The target was UPF0225 protein F6R98_18180, a bacterial protein, and the sequence used may represent just one of its domains. The site spanned several strands, a short stretch of helix and nearby loops.

Target sequence: MSSSPCPCGSGKKFSDCCGRYLDGGEYADDAERLMRSRYSAYTLRREDYLLATWYVSTRPAALHLEETDIHTRWLGLNVKRYYCNPLQPDRAEVEFVARYKNGGGRAHRLHEISHFVREQDRWFYVDGETDND

The binder was a 119-residue nanobody with this starting sequence: EVQLVESGGGLVQPGGSLRLSCAASGFNIGVSYMSWVRQAPGKGLEWVSYIFYFWGEINYADSVKGRFTISRDNSKNTLYLQMNSLRAEDTASYYCARSLRRGGPFDVWGQGTLVTVSS

In silico complex, binder last:
Amino acid sequence: MSSSPCPCGSGKKFSDCCGRYLDGGEYADDAERLMRSRYSAYTLRREDYLLATWYVSTRPAALHLEETDIHTRWLGLNVKRYYCNPLQPDRAEVEFVARYKNGGGRAHRLHEISHFVREQDRWFYVDGETDND
Amino acid sequence: EVQLVESGGGLVQPGGSLRLSCAASGFNIGVSYMSWVRQAPGKGLEWVSYIFYFWGEINYADSVKGRFTISRDNSKNTLYLQMNSLRAEDTASYYCARSLRRGGPFDVWGQGTLVTVSS
Repeated sequence: MSSSPCPCGSGKKFSDCCGRYLDGGEYADDAERLMRSRYSAYTLRREDYLLATWYVSTRPAALHLEETDIHTRWLGLNVKRYYCNPLQPDRAEVEFVARYKNGGGRAHRLHEISHFVREQDRWFYVDGETDND
Repeated sequence: EVQLVESGGGLVQPGGSLRLSCAASGFNIGVSYMSWVRQAPGKGLEWVSYIFYFWGEINYADSVKGRFTISRDNSKNTLYLQMNSLRAEDTASYYCARSLRRGGPFDVWGQGTLVTVSS
């Protein structure tokens, strides 16, 4: 795990990237790092981390990861844009594409713009918009 | 073309069960926010449940928690609502709907399927 490439596609070792947040107790210091860490958490089935970094008003009671992903092969993450309005420094957006397969079928893509808020110096995922037509 | 078609509604006694289906075409329901929304006769729309399958998100309105279960079949691109312990107040037209965000706005709607709960 520690010497493996980070699932988020940063090019860094997991322990020097998303592992700092998932296992090392550090908080992500911007929304892009949080989004990358949440992607890594999905690939590693870290429900605890996903719920802990989810904004309270939009947080589900639990996730149903086991229903979706026993055969999912994660093909990568490509971060397209990071946006933070300087007049609203506690809000940010990250646009990305995640690719995956279920079994031997075709690759699929999820294109999302995710919204984040910062409260008490911590970033949280709020919700997202998808374009998958 | 993007379409949603509901089925499975009908007449059922209080305490009974029904399973609604929503067949989707033209998009992948597994990476969309999919909701069930209902409208009782003469009333406004009431959101019931949503699922975003890819991220494992599922949520329910308080009025249906523990009685209704949203699910889907990826191979059939079909959304389901299992409704148990039905009550008279569950009588409504049930719609499946797609949104790009949780909770709406909804950009694709089905035609609806009527559920009547009465003795």

Numbering runs sequentially along each chain, without an antibody scheme, and all mutations were in the binder. Every structure and binding effect described here was predicted by computation, not measured. Each mutant was built on and compared with the working design, the best sequence up to that point. At first this was the starting nanobody, which had no reliable placement on the target.

The first mutant combined F54->H and E57->R in CDR2 with R102->W in CDR3, and it underperformed in silico. It made an aromatic position more polar, reversed one charge and removed another. Neither version had a dependable pose, so no contact could explain the decline.

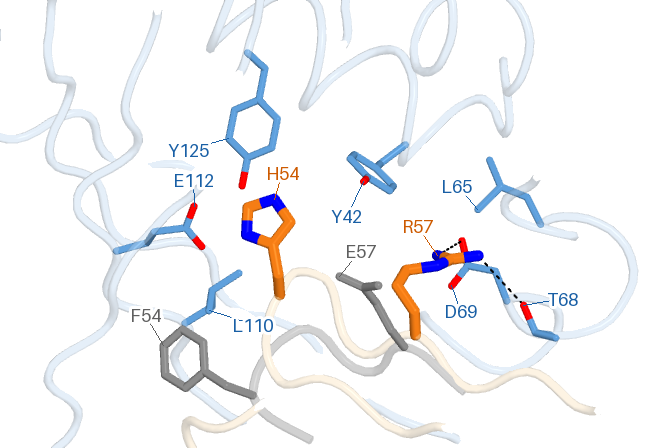
F54->H and E57->R near target Y42, L110 and E112, with the old binder laid onto the new pose, old side chains in gray, new ones in orange and target residues in blue. In every panel, a dashed line is a polar contact in that particular model; the discussion ignores those that don't recur across predictions.

With F54->D and G56->R in CDR2 and R98->I in CDR3, predicted binding was weaker. Two charged side chains replaced a hydrophobic ring and a flexible glycine, while CDR3 lost a charge. The placement remained uncertain, leaving the cause open.

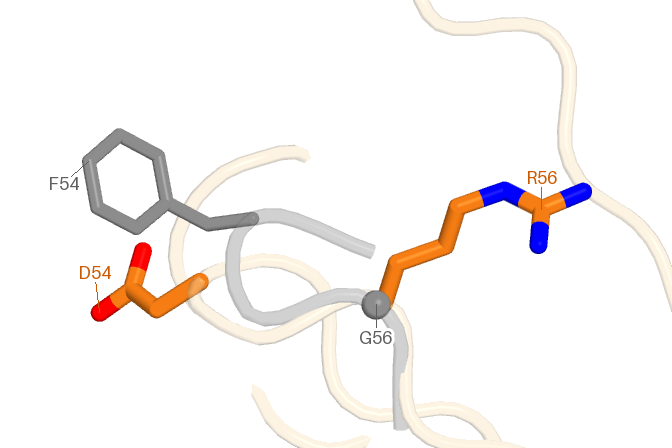
F54->D and G56->R, with the old binder laid onto the new pose and no target residue near enough to draw.

G56->S alone left predicted binding about the same. Adding a small hydroxyl side chain to CDR2 did not settle the pose, and the starting sequence remained the working design.

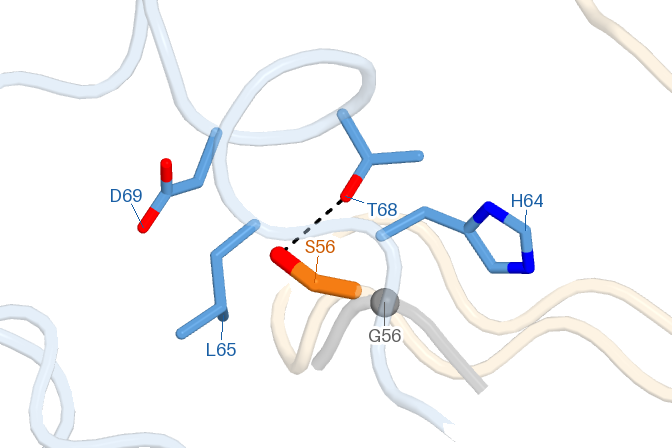
G56->S with target H64, L65, T68 and D69.

The CDR3 mutant L100->K outperformed the start in silico and became the working design. The nanobody now had a credible pose, with a backbone-to-backbone hydrogen bond between its K100 and target T130. Such a bond does not require lysine, but target E129, D131 and D133 make this stretch acidic, so a positive side chain probably suited it better than leucine.

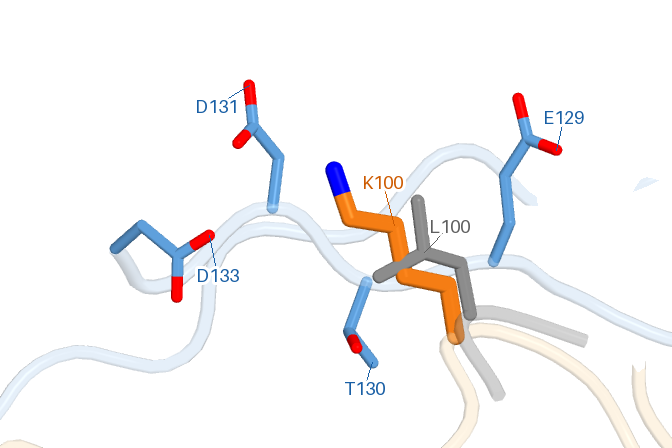
L100->K with target E129, T130, D131 and D133.

Changing one residue in each CDR, through N28->T, Y53->L and R101->G, weakened predicted binding. Binder position 28 lost its hydrogen bond to target Y100. Leucine at 53 still rested against target E67 but lacked tyrosine's hydrogen bonds to the backbone of E67 and T68. Glycine at 101 gave up salt bridges to target D127 and E129. Any of these polar losses could have contributed.

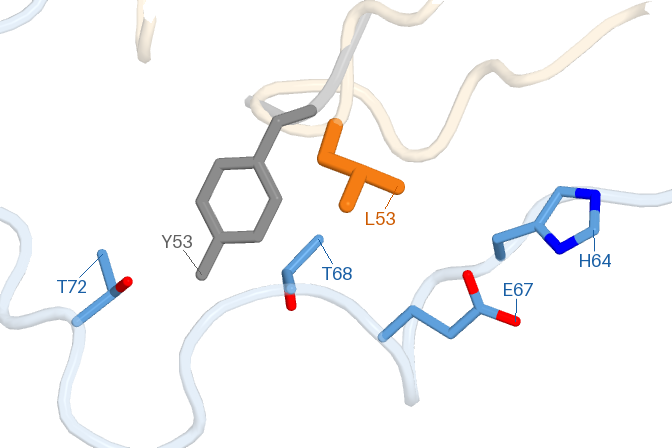
Y53->L with target H64, E67, T68 and T72.

G30->W in CDR1 made little difference in silico and was not kept. Glycine had made no consistent contact, and the tryptophan only grazed target Y100 and N102. There seemed to be room for a large ring, though it buried little surface.

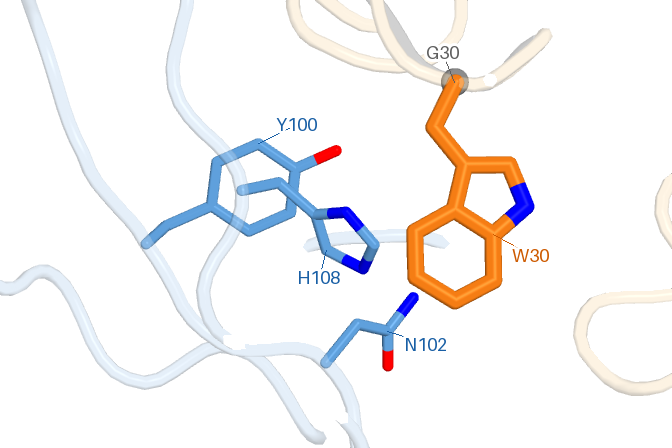
G30->W with target Y100, N102 and H108.

After F54->W in CDR2, predicted binding was far weaker. The phenylalanine had nestled against target W74, Y100 and L110, whereas the mutant could not be placed reliably. This hydrophobic patch may have fitted a single ring too closely to accept the larger indole.

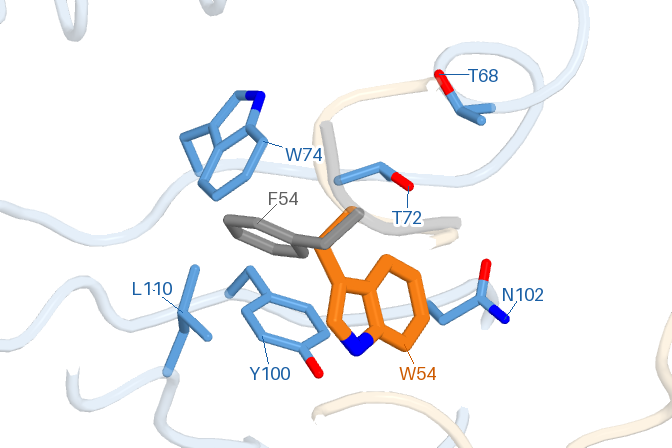
F54->W with target residues including W74, Y100 and L110.

A mutant carrying Y33->N in CDR1 with W55->F and I58->V in CDR2 underperformed badly in silico and lost its defined pose. Binder W55 had packed against target Y42, W74, F96 and L110 and hydrogen-bonded to E112. Binder I58 had leaned on target H64, while Y33 made only glancing contact. Phenylalanine is smaller than tryptophan and lacks its ring NH, making W55->F a plausible culprit, but it was never tested alone.

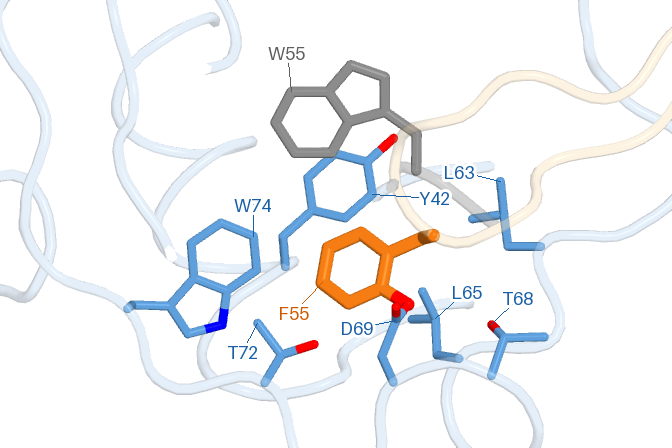
W55->F with target residues including Y42, L65 and W74.

V31->F in CDR1 gave weaker predicted binding. Valine had fitted against target Y100, L110 and N132, with its backbone hydrogen-bonded to N132. No trustworthy pose remained with phenylalanine, which suggested that the ring was too bulky here.

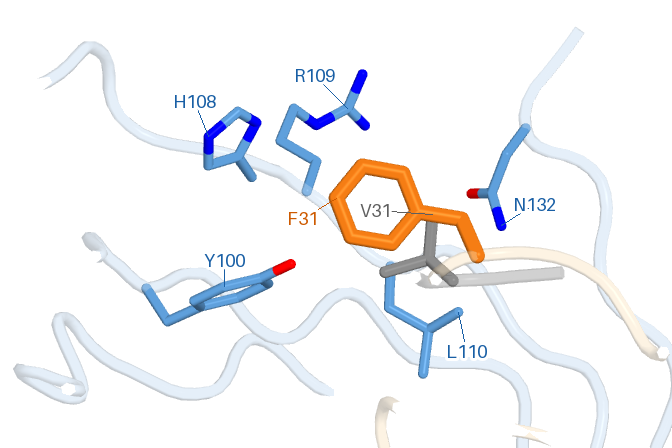
V31->F with target Y100, H108, R109, L110 and N132.

The CDR2 mutation I58->S underperformed in silico. Isoleucine had packed against target H64, which serine hardly reached. Binder F54 picked up a contact with target A98, but this apparently did not repay the loss of nonpolar surface at 58.

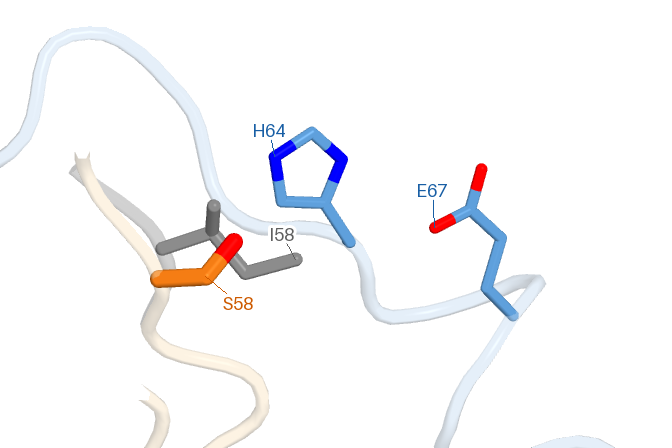
I58->S with target H64 and E67.

Pairing G30->W with S32->Y in CDR1 left predicted binding essentially unchanged, so the pair was set aside. Neither position had held a steady contact before. Now W30 packed against target Y100 and H108 and hydrogen-bonded to Y100, while Y32 lay against target N132 and hydrogen-bonded to D133. Losses elsewhere may have offset the gains: binder N28 and V31 lost interactions with target Y100, and binder R102 came away from target D127.

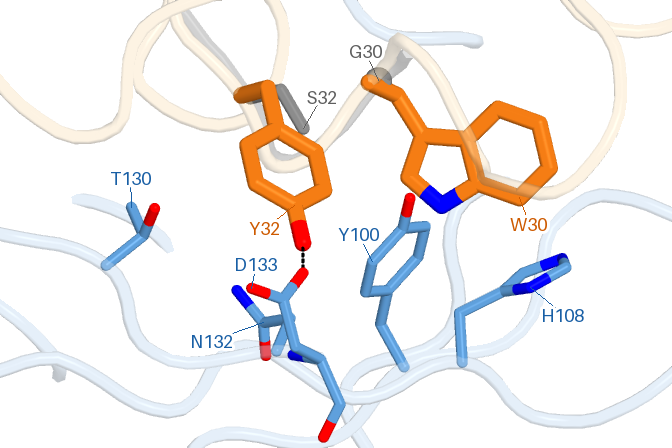
G30->W and S32->Y with target Y100, H108, T130, N132 and D133.

When N28->D accompanied G30->W, predicted binding was stronger, and both joined K100 in the working design. Binder position 28 traded its hydrogen bond to target Y100 for one to H108 and a salt bridge with R106. The tryptophan, unlike glycine, packed against target Y100, N102 and H108. Since G30->W alone had been neutral, the benefit probably depended on the aspartate, either through its charge or by helping to seat the ring.

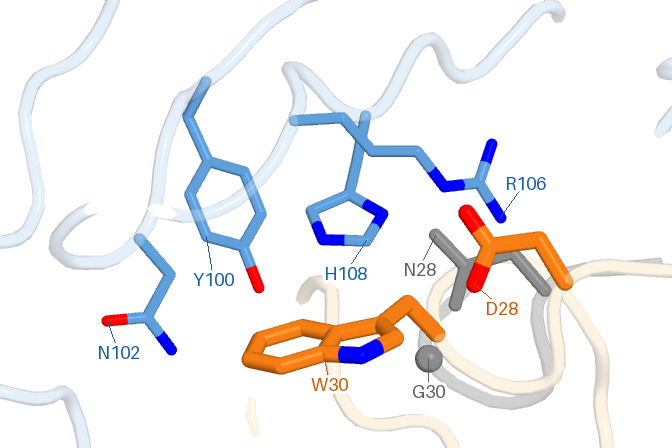
N28->D and G30->W with target Y100, N102, R106 and H108.

F54->R in CDR2, together with R101->Y and R102->Y in CDR3, made predicted binding far weaker, and the pose became uncertain. Binder F54 had been surrounded by target residues including W74, A98, Y100 and L110, probably a poor home for a charge. Binder R101 had formed salt bridges with target D127 and E129, which tyrosine cannot do, and R102 had hydrogen-bonded to target Y125. The three effects could not be separated.

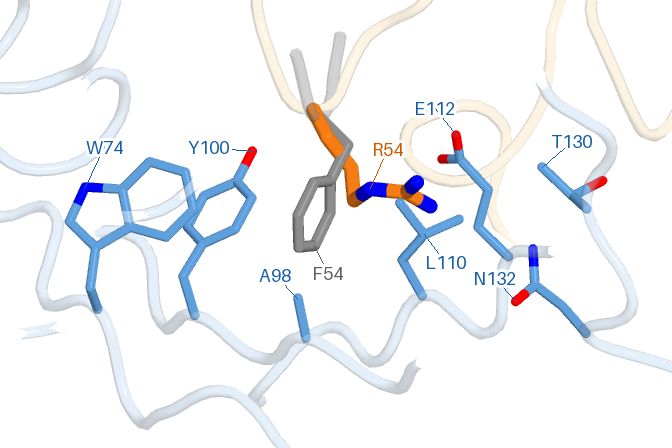
F54->R laid onto the earlier design's pose, with target residues including W74, A98, Y100 and L110.

The combination of S32->Y in CDR1 with F52->M and Y53->M in CDR2 outperformed the working design in silico, and all three were carried forward. Where serine had made no lasting contact, Y32 packed against target N132 and hydrogen-bonded to D133. M52 kept phenylalanine's contact with target L110 but not T130, and position 53 went from brushing target Y100 to having no stable partner.

Elsewhere, binder E57 and R102 gained packing against target L63 and W54 respectively, while binder D28 lost its salt bridge. The flexible methionines may have let the loops settle differently, but no single mutation could take the credit.

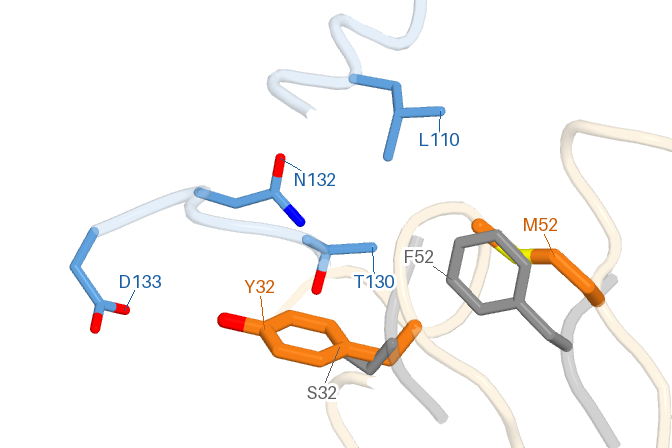
F52->M and S32->Y with target L110, T130, N132 and D133.

With D28->T in CDR1, the nanobody underperformed by a wide margin in silico. Aspartate's hydrogen bond to target H108 disappeared, and threonine only skimmed target Y100. The pose shifted, separating binder W30 from target H108, M52 from target L110 and F54 from target R99. Even without its salt bridge, the aspartate seemed to have held neighboring contacts in place.

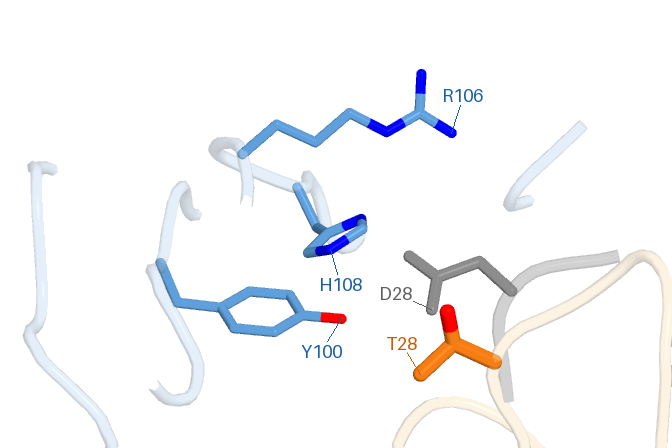
D28->T with target Y100, R106 and H108.

Predicted binding was much weaker for a mutant with Y50->F and G56->P in CDR2 and R102->Y in CDR3. Binder position 50 lost only a faint contact with target L63. Proline packed against target L65, but glycine's backbone hydrogen bond to target E66 was gone, perhaps because proline is rigid and has no amide hydrogen. Tyrosine at 102 touched target T58, replacing arginine's hydrogen bonds to target Y42 and Y125 and its packing against W54 and Y125. The changes at 56 and 102 looked the likelier causes, though neither was isolated.

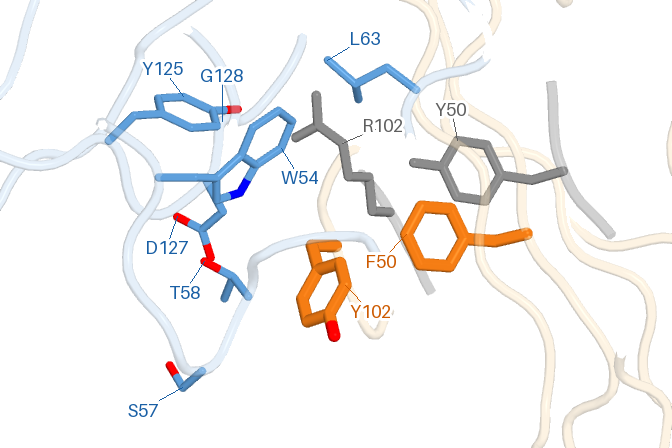
R102->Y and Y50->F with target residues including W54, T58, L63 and Y125.

The best design overall carried N28->D, G30->W, S32->Y, F52->M, Y53->M and L100->K. It had a confidently modelled interface and far stronger predicted binding than the start.

Final sequence: EVQLVESGGGLVQPGGSLRLSCAASGFDIWVYYMSWVRQAPGKGLEWVSYIMMFWGEINYADSVKGRFTISRDNSKNTLYLQMNSLRAEDTASYYCARSKRRGGPFDVWGQGTLVTVSS

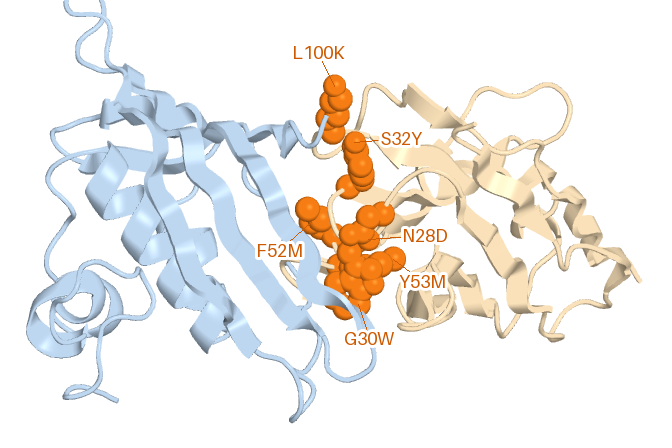
The whole final complex, with the target in pale blue, the binder in pale orange and side chains that differ from the start as orange spheres.

For this target, the predictions favored an aromatic core in CDR2. Binder F54 sat against target W74, A98, Y100 and L110, while W55 contacted target Y39, Y42, W74, F96 and L110 and hydrogen-bonded to E112. Beside them, glycine at 56 and a hydrophobic isoleucine at 58 paired with the target backbone at E66 and L63. In CDR1, the preferred arrangement was aspartate at 28 facing target H108, tryptophan at 30 and a compact valine at 31. Tyrosine at 32 and methionines at 52 and 53 were favored as a group.

The target's acidic stretch was best matched in silico by positive CDR3 side chains, with K100 bridging to target D133 and R101 to target D127 and E129, while R102 hydrogen-bonded to target Y42 and Y125. The predictions argued against extra bulk at binder positions 31 and 54, threonine at 28 and serine at 58. They also disfavored combinations that put a polar residue at 54 or proline at 56, or that removed W55, R101 or R102.